# Minibinder variants against a TfoX N-terminal domain-containing protein

The target was a TfoX N-terminal domain-containing protein from Actinomycetes, and the sequence used may represent just one domain of it. Its binding site spanned strands and loops, with methionines and aromatic side chains bordered by lysines and arginines.

Target sequence: MSYDEQLAERIRSALAAVPVIEKKMFGGLQFLVDGKIAIGATVDGDLLVRCDPSRTDELIGRPGAQRADMRGRKMSAGWITVSPEETRGVDLQFWVAVALENRAMDHKA

Starting minibinder, 63 residues: PSKKERLKVVKKRIEKKVKEKKSEKGVEPFDILVEVIKELGINDGDLEFDEKAYEKADDLLNQ

Computed backbone of the complex, before any changes:
């Protein structure tokens, strides 16, 4: 199984000005900022977003967003998946900004 | 080395890292897994491999 390469390319393009490392994980592709996962494409074709845990309840109220889970295990607050249909255009830029803001705040802390 | 052997090595390193970090706040399975894979250089992105490694770290962190 492999990730949606078109989604991965859209993420890569949105991050063109940001230093990232790409890692294949969980059948998908994760984009690491400062050594930690910020955003990625899952094996199911969803967008995986790492956000400030305190924003989780707000963010999962958006179209196509939900708490991420691993094999039925609910992941901790701050991990969100978004359906690919809801990651087009400015919607992708929104989620990228969420991920980068979280990484910037985590880096300062 | 085979996937099985690599998984054994990864799981042992996960055990060690969890013990080192067990009293720290906010330690997540993803953080453990990313560190272990980076230290060992063992990662082919296989779904089953990574899920088993994640599961090991998650189980240990919740003991």

The binder met this site with its second and third helices and nearby loops. All structures and outcomes were computed rather than measured, with each mutation's effect judged from the predicted interface. Each step mutated the baseline, meaning the best binder so far, and mutations were carried forward only when they produced a new baseline.

1. F30M and E51R were made together. Phe30, in helix 2, had rested against target Phe26, Ile37, Met70, Met75 and Trp79, while Glu51, in helix 3, had touched target Phe26 and formed a salt bridge with Arg71. Predicted affinity increased greatly, and the variant became the baseline. Met30 retained target Phe26, Ile37 and Trp79, and Arg51 lay against target Met70 and the like-charged Arg71. Binder Asp31 gained contact with target Lys36 and a salt bridge to Arg50. Flexible methionine may have let helix 2 settle better, although neither mutation was tested alone.

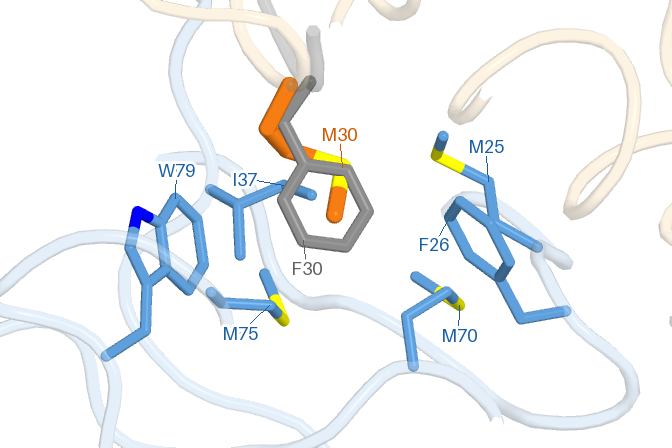
F30M, with the old side chain in gray, the new one in orange, and target residues including Phe26, Ile37 and Trp79 in blue. Throughout, dashed lines are the polar contacts of just the one model drawn; the discussion ignores those that don't recur across predictions.

2. V34L changed a helix 2 valine that touched target Met25 and Ile37, and D46A changed a loop aspartate that only grazed target Phe26 and Gly27. Computed binding went down. Both new side chains had the same neighbors as before, so the contacts did not explain the loss.

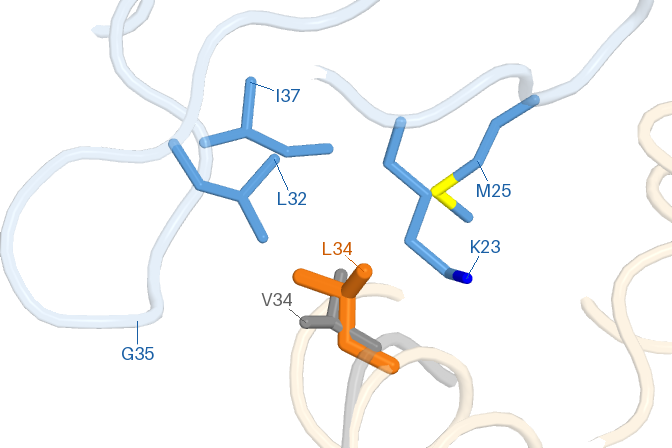
V34L beside target Met25, Leu32 and Ile37.

3. R51F and Y54Q altered helix 3, where Arg51 had contacted target Met70 and Arg71, and Tyr54 had covered target Phe26, Met70 and Met75. The variant scored below the baseline. Phe51 kept the same partners, but Gln54 no longer reached target Met75. Exchanging an aromatic ring for a polar amide on this nonpolar patch was a plausible cause.

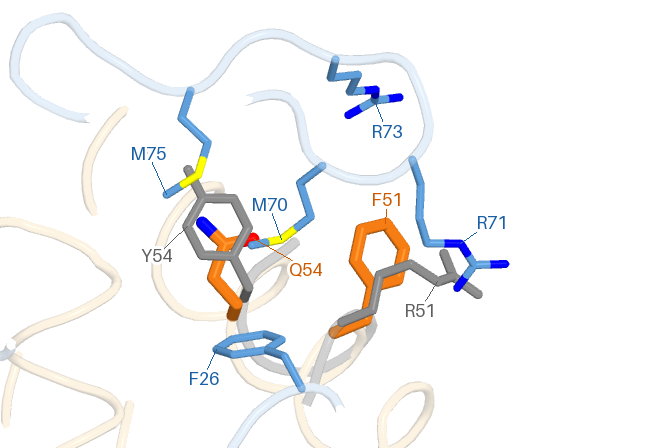
R51F and Y54Q with target Phe26, Met70, Arg71 and Met75.

4. E28D was combined with R51V. The loop residue Glu28 had made a salt bridge to target Arg50 and hydrogen bonds to Ser76 and Trp79, and Arg51 had adjoined target Met70 and Arg71. The calculation favored the pair, which was carried forward. Asp28 kept its links to target Arg50 and Trp79, and Val51 preserved the packing without placing a positive charge beside target Arg71. Relief of that repulsion may have contributed.

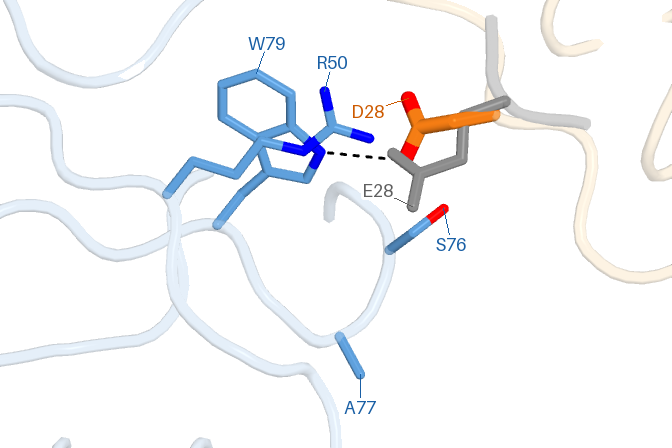
E28D near target Arg50, Ser76 and Trp79.

5. D28T and I42E both fell in loops. Asp28 had engaged target Arg50 and Trp79, and Ile42 had made a backbone hydrogen bond to target Lys23. Computed binding went down sharply. The binder could not be placed with confidence, so its new contacts were unknown. Losing the carboxylate near target Arg50, or putting a charge in place of a hydrophobic loop residue, could have been responsible.

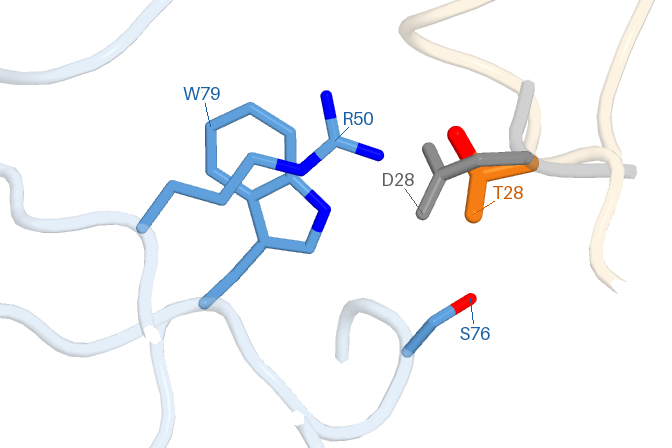
D28T laid onto the baseline pose, with target Arg50, Ser76 and Trp79.

6. D31W and D58Q replaced two aspartates. Asp31 had touched target Lys36 and paired with Arg50, while Asp58 had paired with target Arg73. The variant was strongly disfavored by the calculation, and no reliable arrangement of the complex emerged. Removing acidic partners for both arginines probably spoiled the charge match, and the bulky tryptophan may have added crowding.

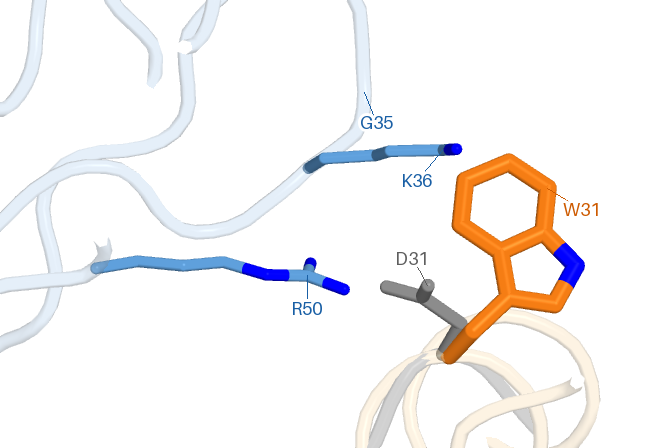
D31W overlaid on the baseline pose, with target Gly35, Lys36 and Arg50.

7. I37Y came with E48F. The binder's Ile37, in helix 2, had only brushed target Lys23 and Met25, and Glu48, in helix 3, had formed a salt bridge with target Arg71. Predicted affinity increased, making this the new baseline. Tyr37 lay against target Lys23 and Met25, whereas Phe48 had no consistent target contact. Binder Met30 also traded target Ile37 for Met75. The tyrosine's longer reach offered the simplest explanation, though its effect was not isolated.

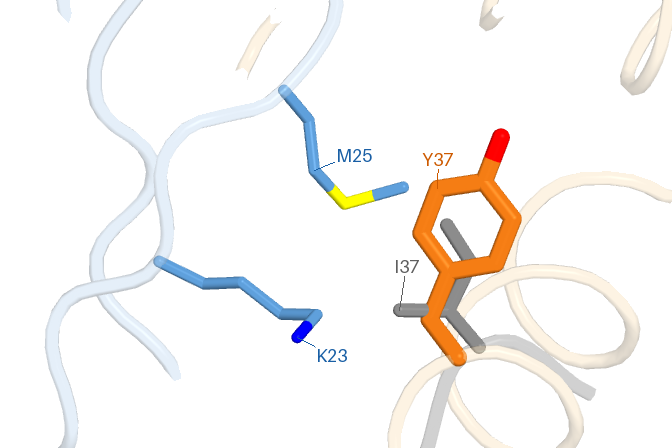
I37Y next to target Lys23 and Met25.

8. D31N and E55Q turned two acids into amides. Asp31 had contacted target Lys36 and Arg50, and Glu55, in helix 3, had leaned on target Arg73. Computed binding went down. Asn31 stayed against target Lys36 and Gln55 against target Arg73, but the salt bridge from position 31 was gone, and binder Tyr54 lost touch with target Arg73. A new hydrogen bond from binder Asp28 to target Ser76 apparently did not compensate.

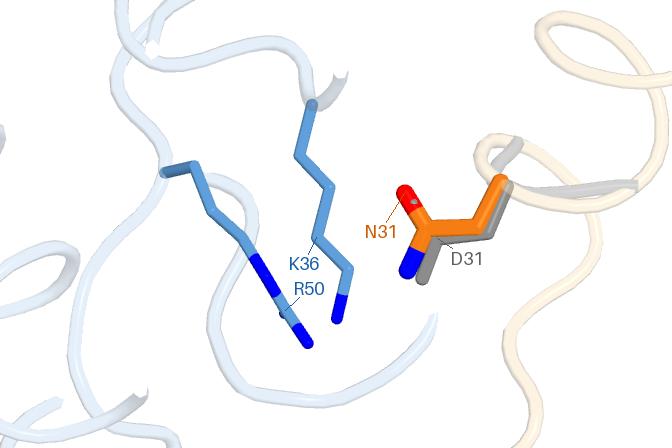
D31N with target Lys36 and Arg50.

9. D50W and V51D changed neighbors in helix 3. Asp50 had lain against target Phe26 and hydrogen-bonded to its backbone, and Val51 had touched target Arg71. The variant scored far below the baseline. Trp50 contacted target Phe26 and Met70 without that hydrogen bond, and several binder contacts with target Lys23 and Met25 disappeared. These losses seemed to outweigh new salt bridges from Asp51 to target Arg71 and from Glu55 to target Arg73.

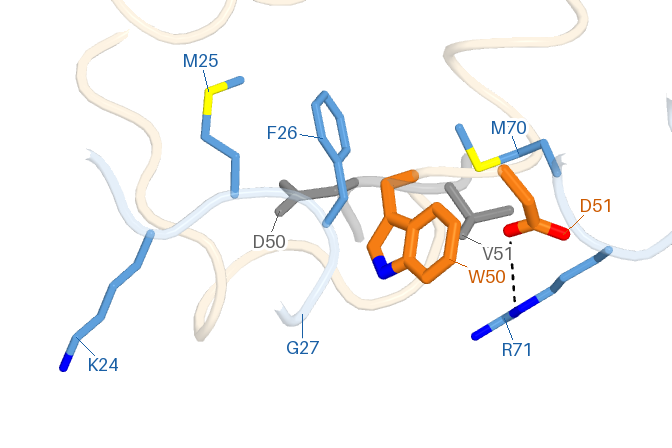
D50W and V51D among target Phe26, Met70 and Arg71.

10. D31E lengthened the acid beside target Lys36 and Arg50, and G45N gave a side chain to a loop glycine whose backbone bonded to that of target Gly27. Predicted affinity was essentially unchanged, and the baseline was retained. Glu31 formed its salt bridge with target Lys36 instead of Arg50, while Asn45 hydrogen-bonded to the target backbone from Met25 to Gly28. Both mutations may have been neutral, or their effects may have cancelled.

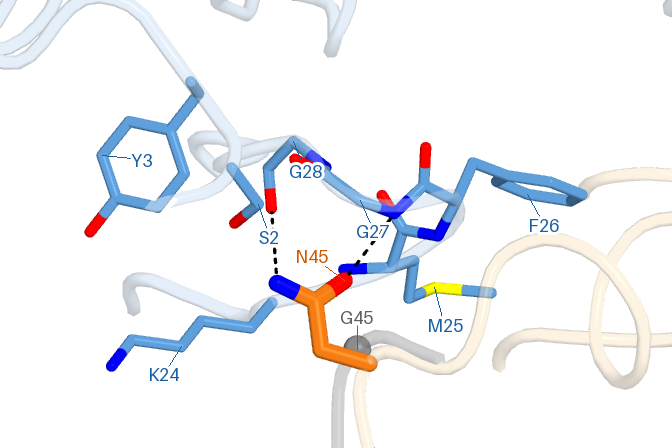
G45N alongside target Lys24, Met25, Phe26, Gly27 and Gly28.

11. Y37D and Y54M replaced two tyrosines. Tyr37 had rested on target Lys23 and Met25, and Tyr54 on target Phe26, Met70, Arg73 and Met75. Predicted affinity decreased steeply. Asp37 formed a salt bridge with target Lys23 but lost Met25, and Met54 reached only target Phe26 and Met70. Binder Ile42 also lost its backbone hydrogen bond. The added charge pair was probably a poor substitute for the broad surfaces of the rings.

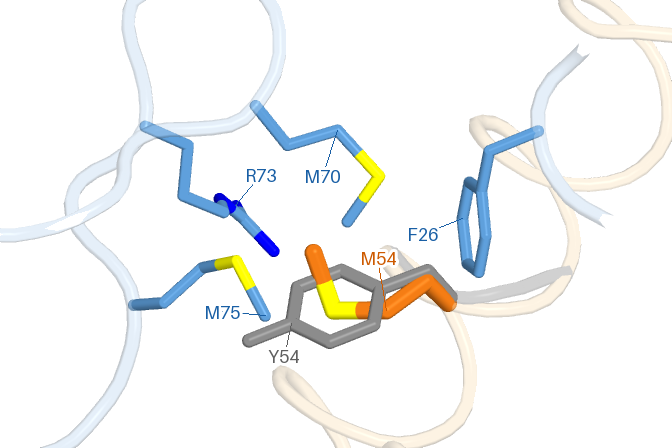
Y54M facing target Phe26, Met70, Arg73 and Met75.

12. D31N was paired with E55D, at positions where Asp31 had met target Lys36 and Arg50 and Glu55 had met target Arg73. The calculation disfavored the variant. Asp55 gained a salt bridge to target Arg73, but Asn31 lacked the one to target Arg50, and binder Tyr54 again parted from target Arg73. Together with step 8, this suggested that the charge at position 31 mattered.

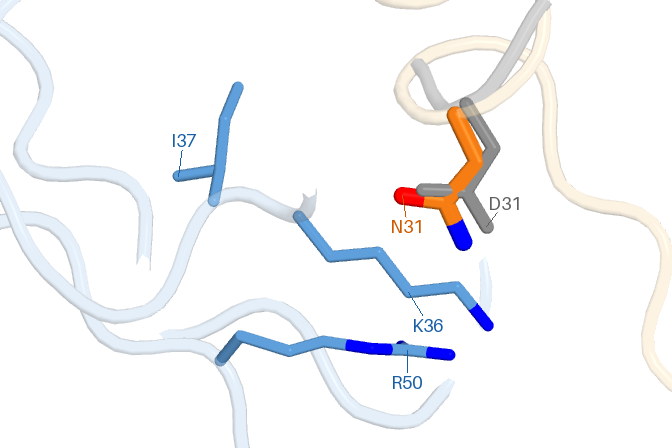
D31N near target Lys36, Ile37 and Arg50.

13. D46I changed a loop residue that had no regular target contact, and L47V shortened a helix 3 leucine that touched target Phe26 and Val43. The variant scored about level with the baseline and was not kept. Ile46 found no lasting partner, and Val47 retained only target Phe26. Elsewhere the binder lost contacts with target Lys23 but gained others with target Lys24 and Ile37, which may have evened things out.

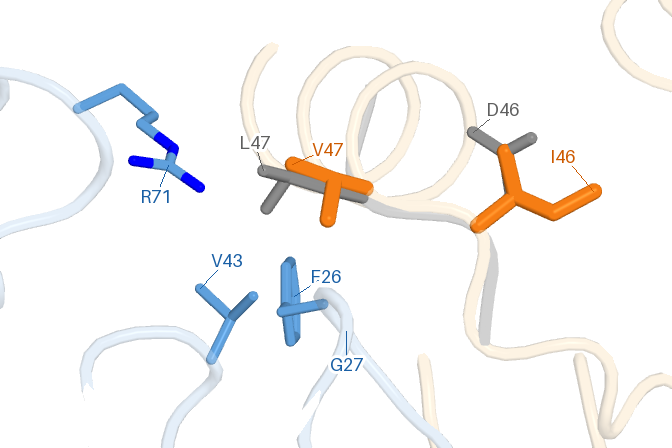
L47V and D46I with target Phe26, Gly27 and Val43.

14. D31A and E55P replaced the aspartate that engaged target Lys36 and Arg50 and the glutamate that lay on target Arg73. Computed binding went down by a wide margin. Ala31 had no persistent target contact, Pro55 only skimmed target Arg73, and binder Asp28, Leu33 and Tyr37 each lost some packing. Beyond the missing salt bridge, proline may have distorted helix 3, since it cannot donate a backbone hydrogen bond.

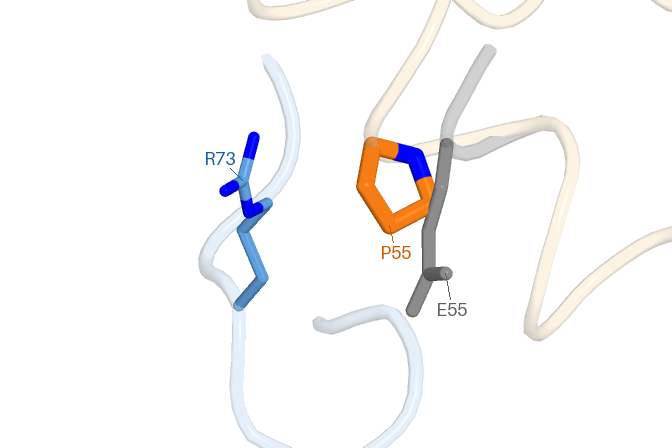
E55P beside target Arg73.

15. V34I was made with Y54A. Val34 had touched target Met25 and Ile37, and Tyr54 had spanned target Phe26, Met70, Arg73 and Met75. Predicted affinity decreased. Ile34 additionally reached target Leu32, but Ala54 fell short of target Arg73 and Met75, and binder Leu33 lost target Phe26. As in steps 3 and 11, removing the ring at position 54 was a likely cost.

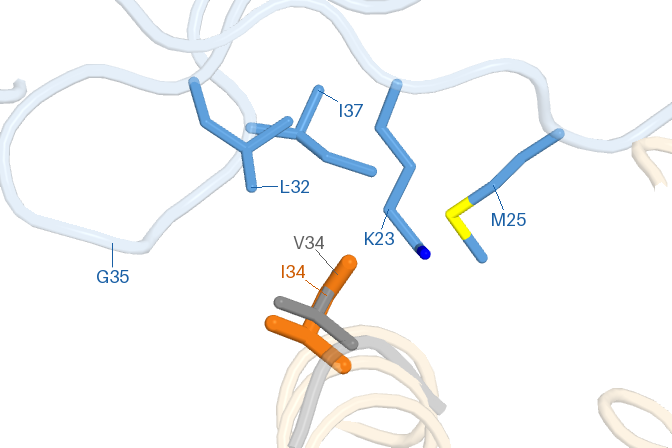
V34I among target Met25, Leu32 and Ile37.

16. N43I changed a loop asparagine in faint contact with target Lys23 and Lys24, and E55P changed the glutamate resting on target Arg73. The variant scored far below the baseline. Ile43 had no stable target partner, and Pro55 hardly reached target Arg73. Binder Gly45 lost its backbone bond to target Gly27, and binder Asp58 its packing against target Arg73. Disturbance of the loop, the helix or both could have accounted for this.

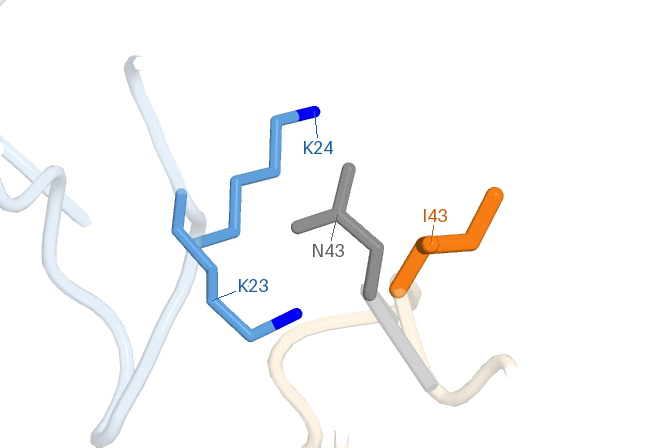
N43I near target Lys23 and Lys24.

17. N43S and G45Y shared a loop, in which Asn43 had lightly touched target Lys23 and Lys24 and Gly45 had bonded to the backbone of target Gly27. The calculation strongly disfavored the pair. The modelled pose was too uncertain for contacts to be read. A large ring may have been hard to accommodate where the two backbones approached so closely.

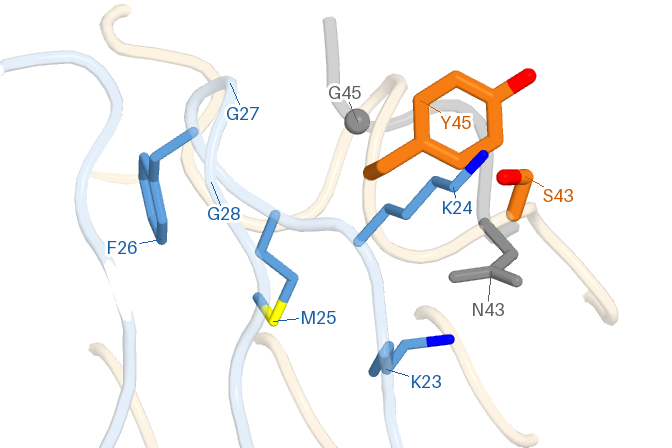
G45Y and N43S superimposed on the baseline pose, with target Lys23 through Gly28.

18. N43S was next combined with D50W. Asn43 had grazed target Lys23 and Lys24, and Asp50 had hydrogen-bonded to the backbone of target Phe26. Predicted affinity decreased greatly. Ser43 made no sustained contact, and Trp50 lay on target Met25 and Phe26 without the hydrogen bond. The backbone bonds from binder Ile42 and Gly45 also vanished. As in step 9, tryptophan may have pushed the neighboring loop out of place, although N43S could have contributed.

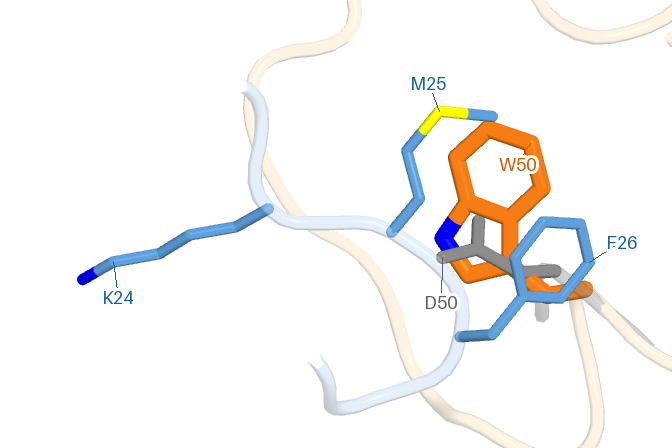
D50W against target Lys24, Met25 and Phe26.

19. G45Y and V51D replaced the glycine bonded to target Gly27 and the valine touching target Arg71. Computed binding went down. Tyr45 rested on target Lys24 but lost the backbone hydrogen bond, and Asp51 touched target Arg71 without forming a salt bridge. Since asparagine had kept backbone hydrogen bonds in step 10, the difficulty at position 45 was probably the bulk of tyrosine more than the absence of glycine.

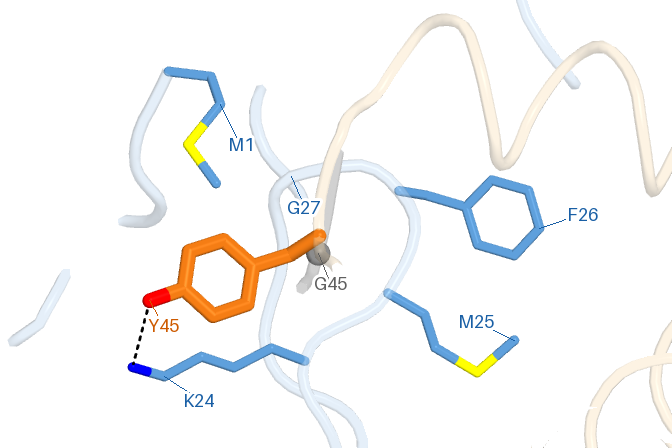
G45Y beside target Lys24, Met25, Phe26 and Gly27.

The best design overall was the baseline set in step 7. It differed from the start by E28D, F30M, I37Y, E48F and E51V, scored far above it, and had a confidently predicted interface.

Final sequence: PSKKERLKVVKKRIEKKVKEKKSEKGVDPMDILVEVYKELGINDGDLFFDVKAYEKADDLLNQ

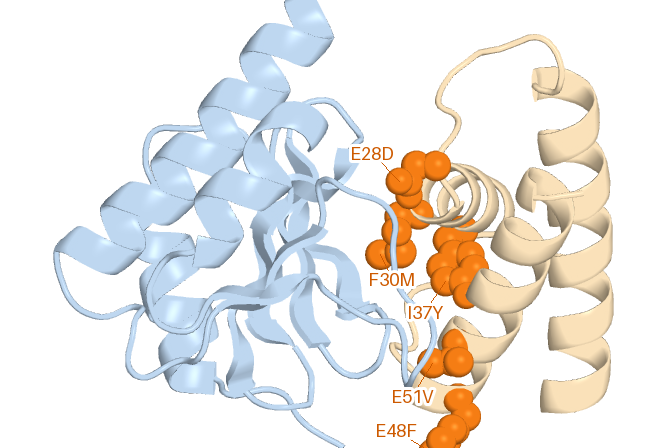
The whole final complex, with the target in pale blue, the binder in pale orange, and side chains that differ from the start as orange spheres.

The predictions favored a binder that covered the target's nonpolar patch around Met25, Phe26, Met70, Met75 and Trp79. Binder Met30, Leu33, Val34 and Leu47 supplied hydrophobic packing, and Tyr37 and Tyr54 extended it with aromatic rings. Small, neutral Val51 suited the position beside target Arg71. Around this patch, acidic binder side chains were favored: Asp28 near target Trp79, an acid at position 31 near target Lys36 and Arg50, and Asp58 and Asp59 facing target Arg73. Binder Ile42, Gly45 and Asp50 held the target's Lys23 to Gly27 segment through hydrogen bonds involving the backbone.

Because mutations came in pairs, preferences at single positions remained inferences. The calculation disfavored variants that removed the charge at binder position 31, gave up the tyrosines, put a bulky aromatic at position 45 or 50, or placed proline at position 55 in helix 3. Extra salt bridges did not rescue predicted affinity when aromatic packing or backbone hydrogen bonds were lost.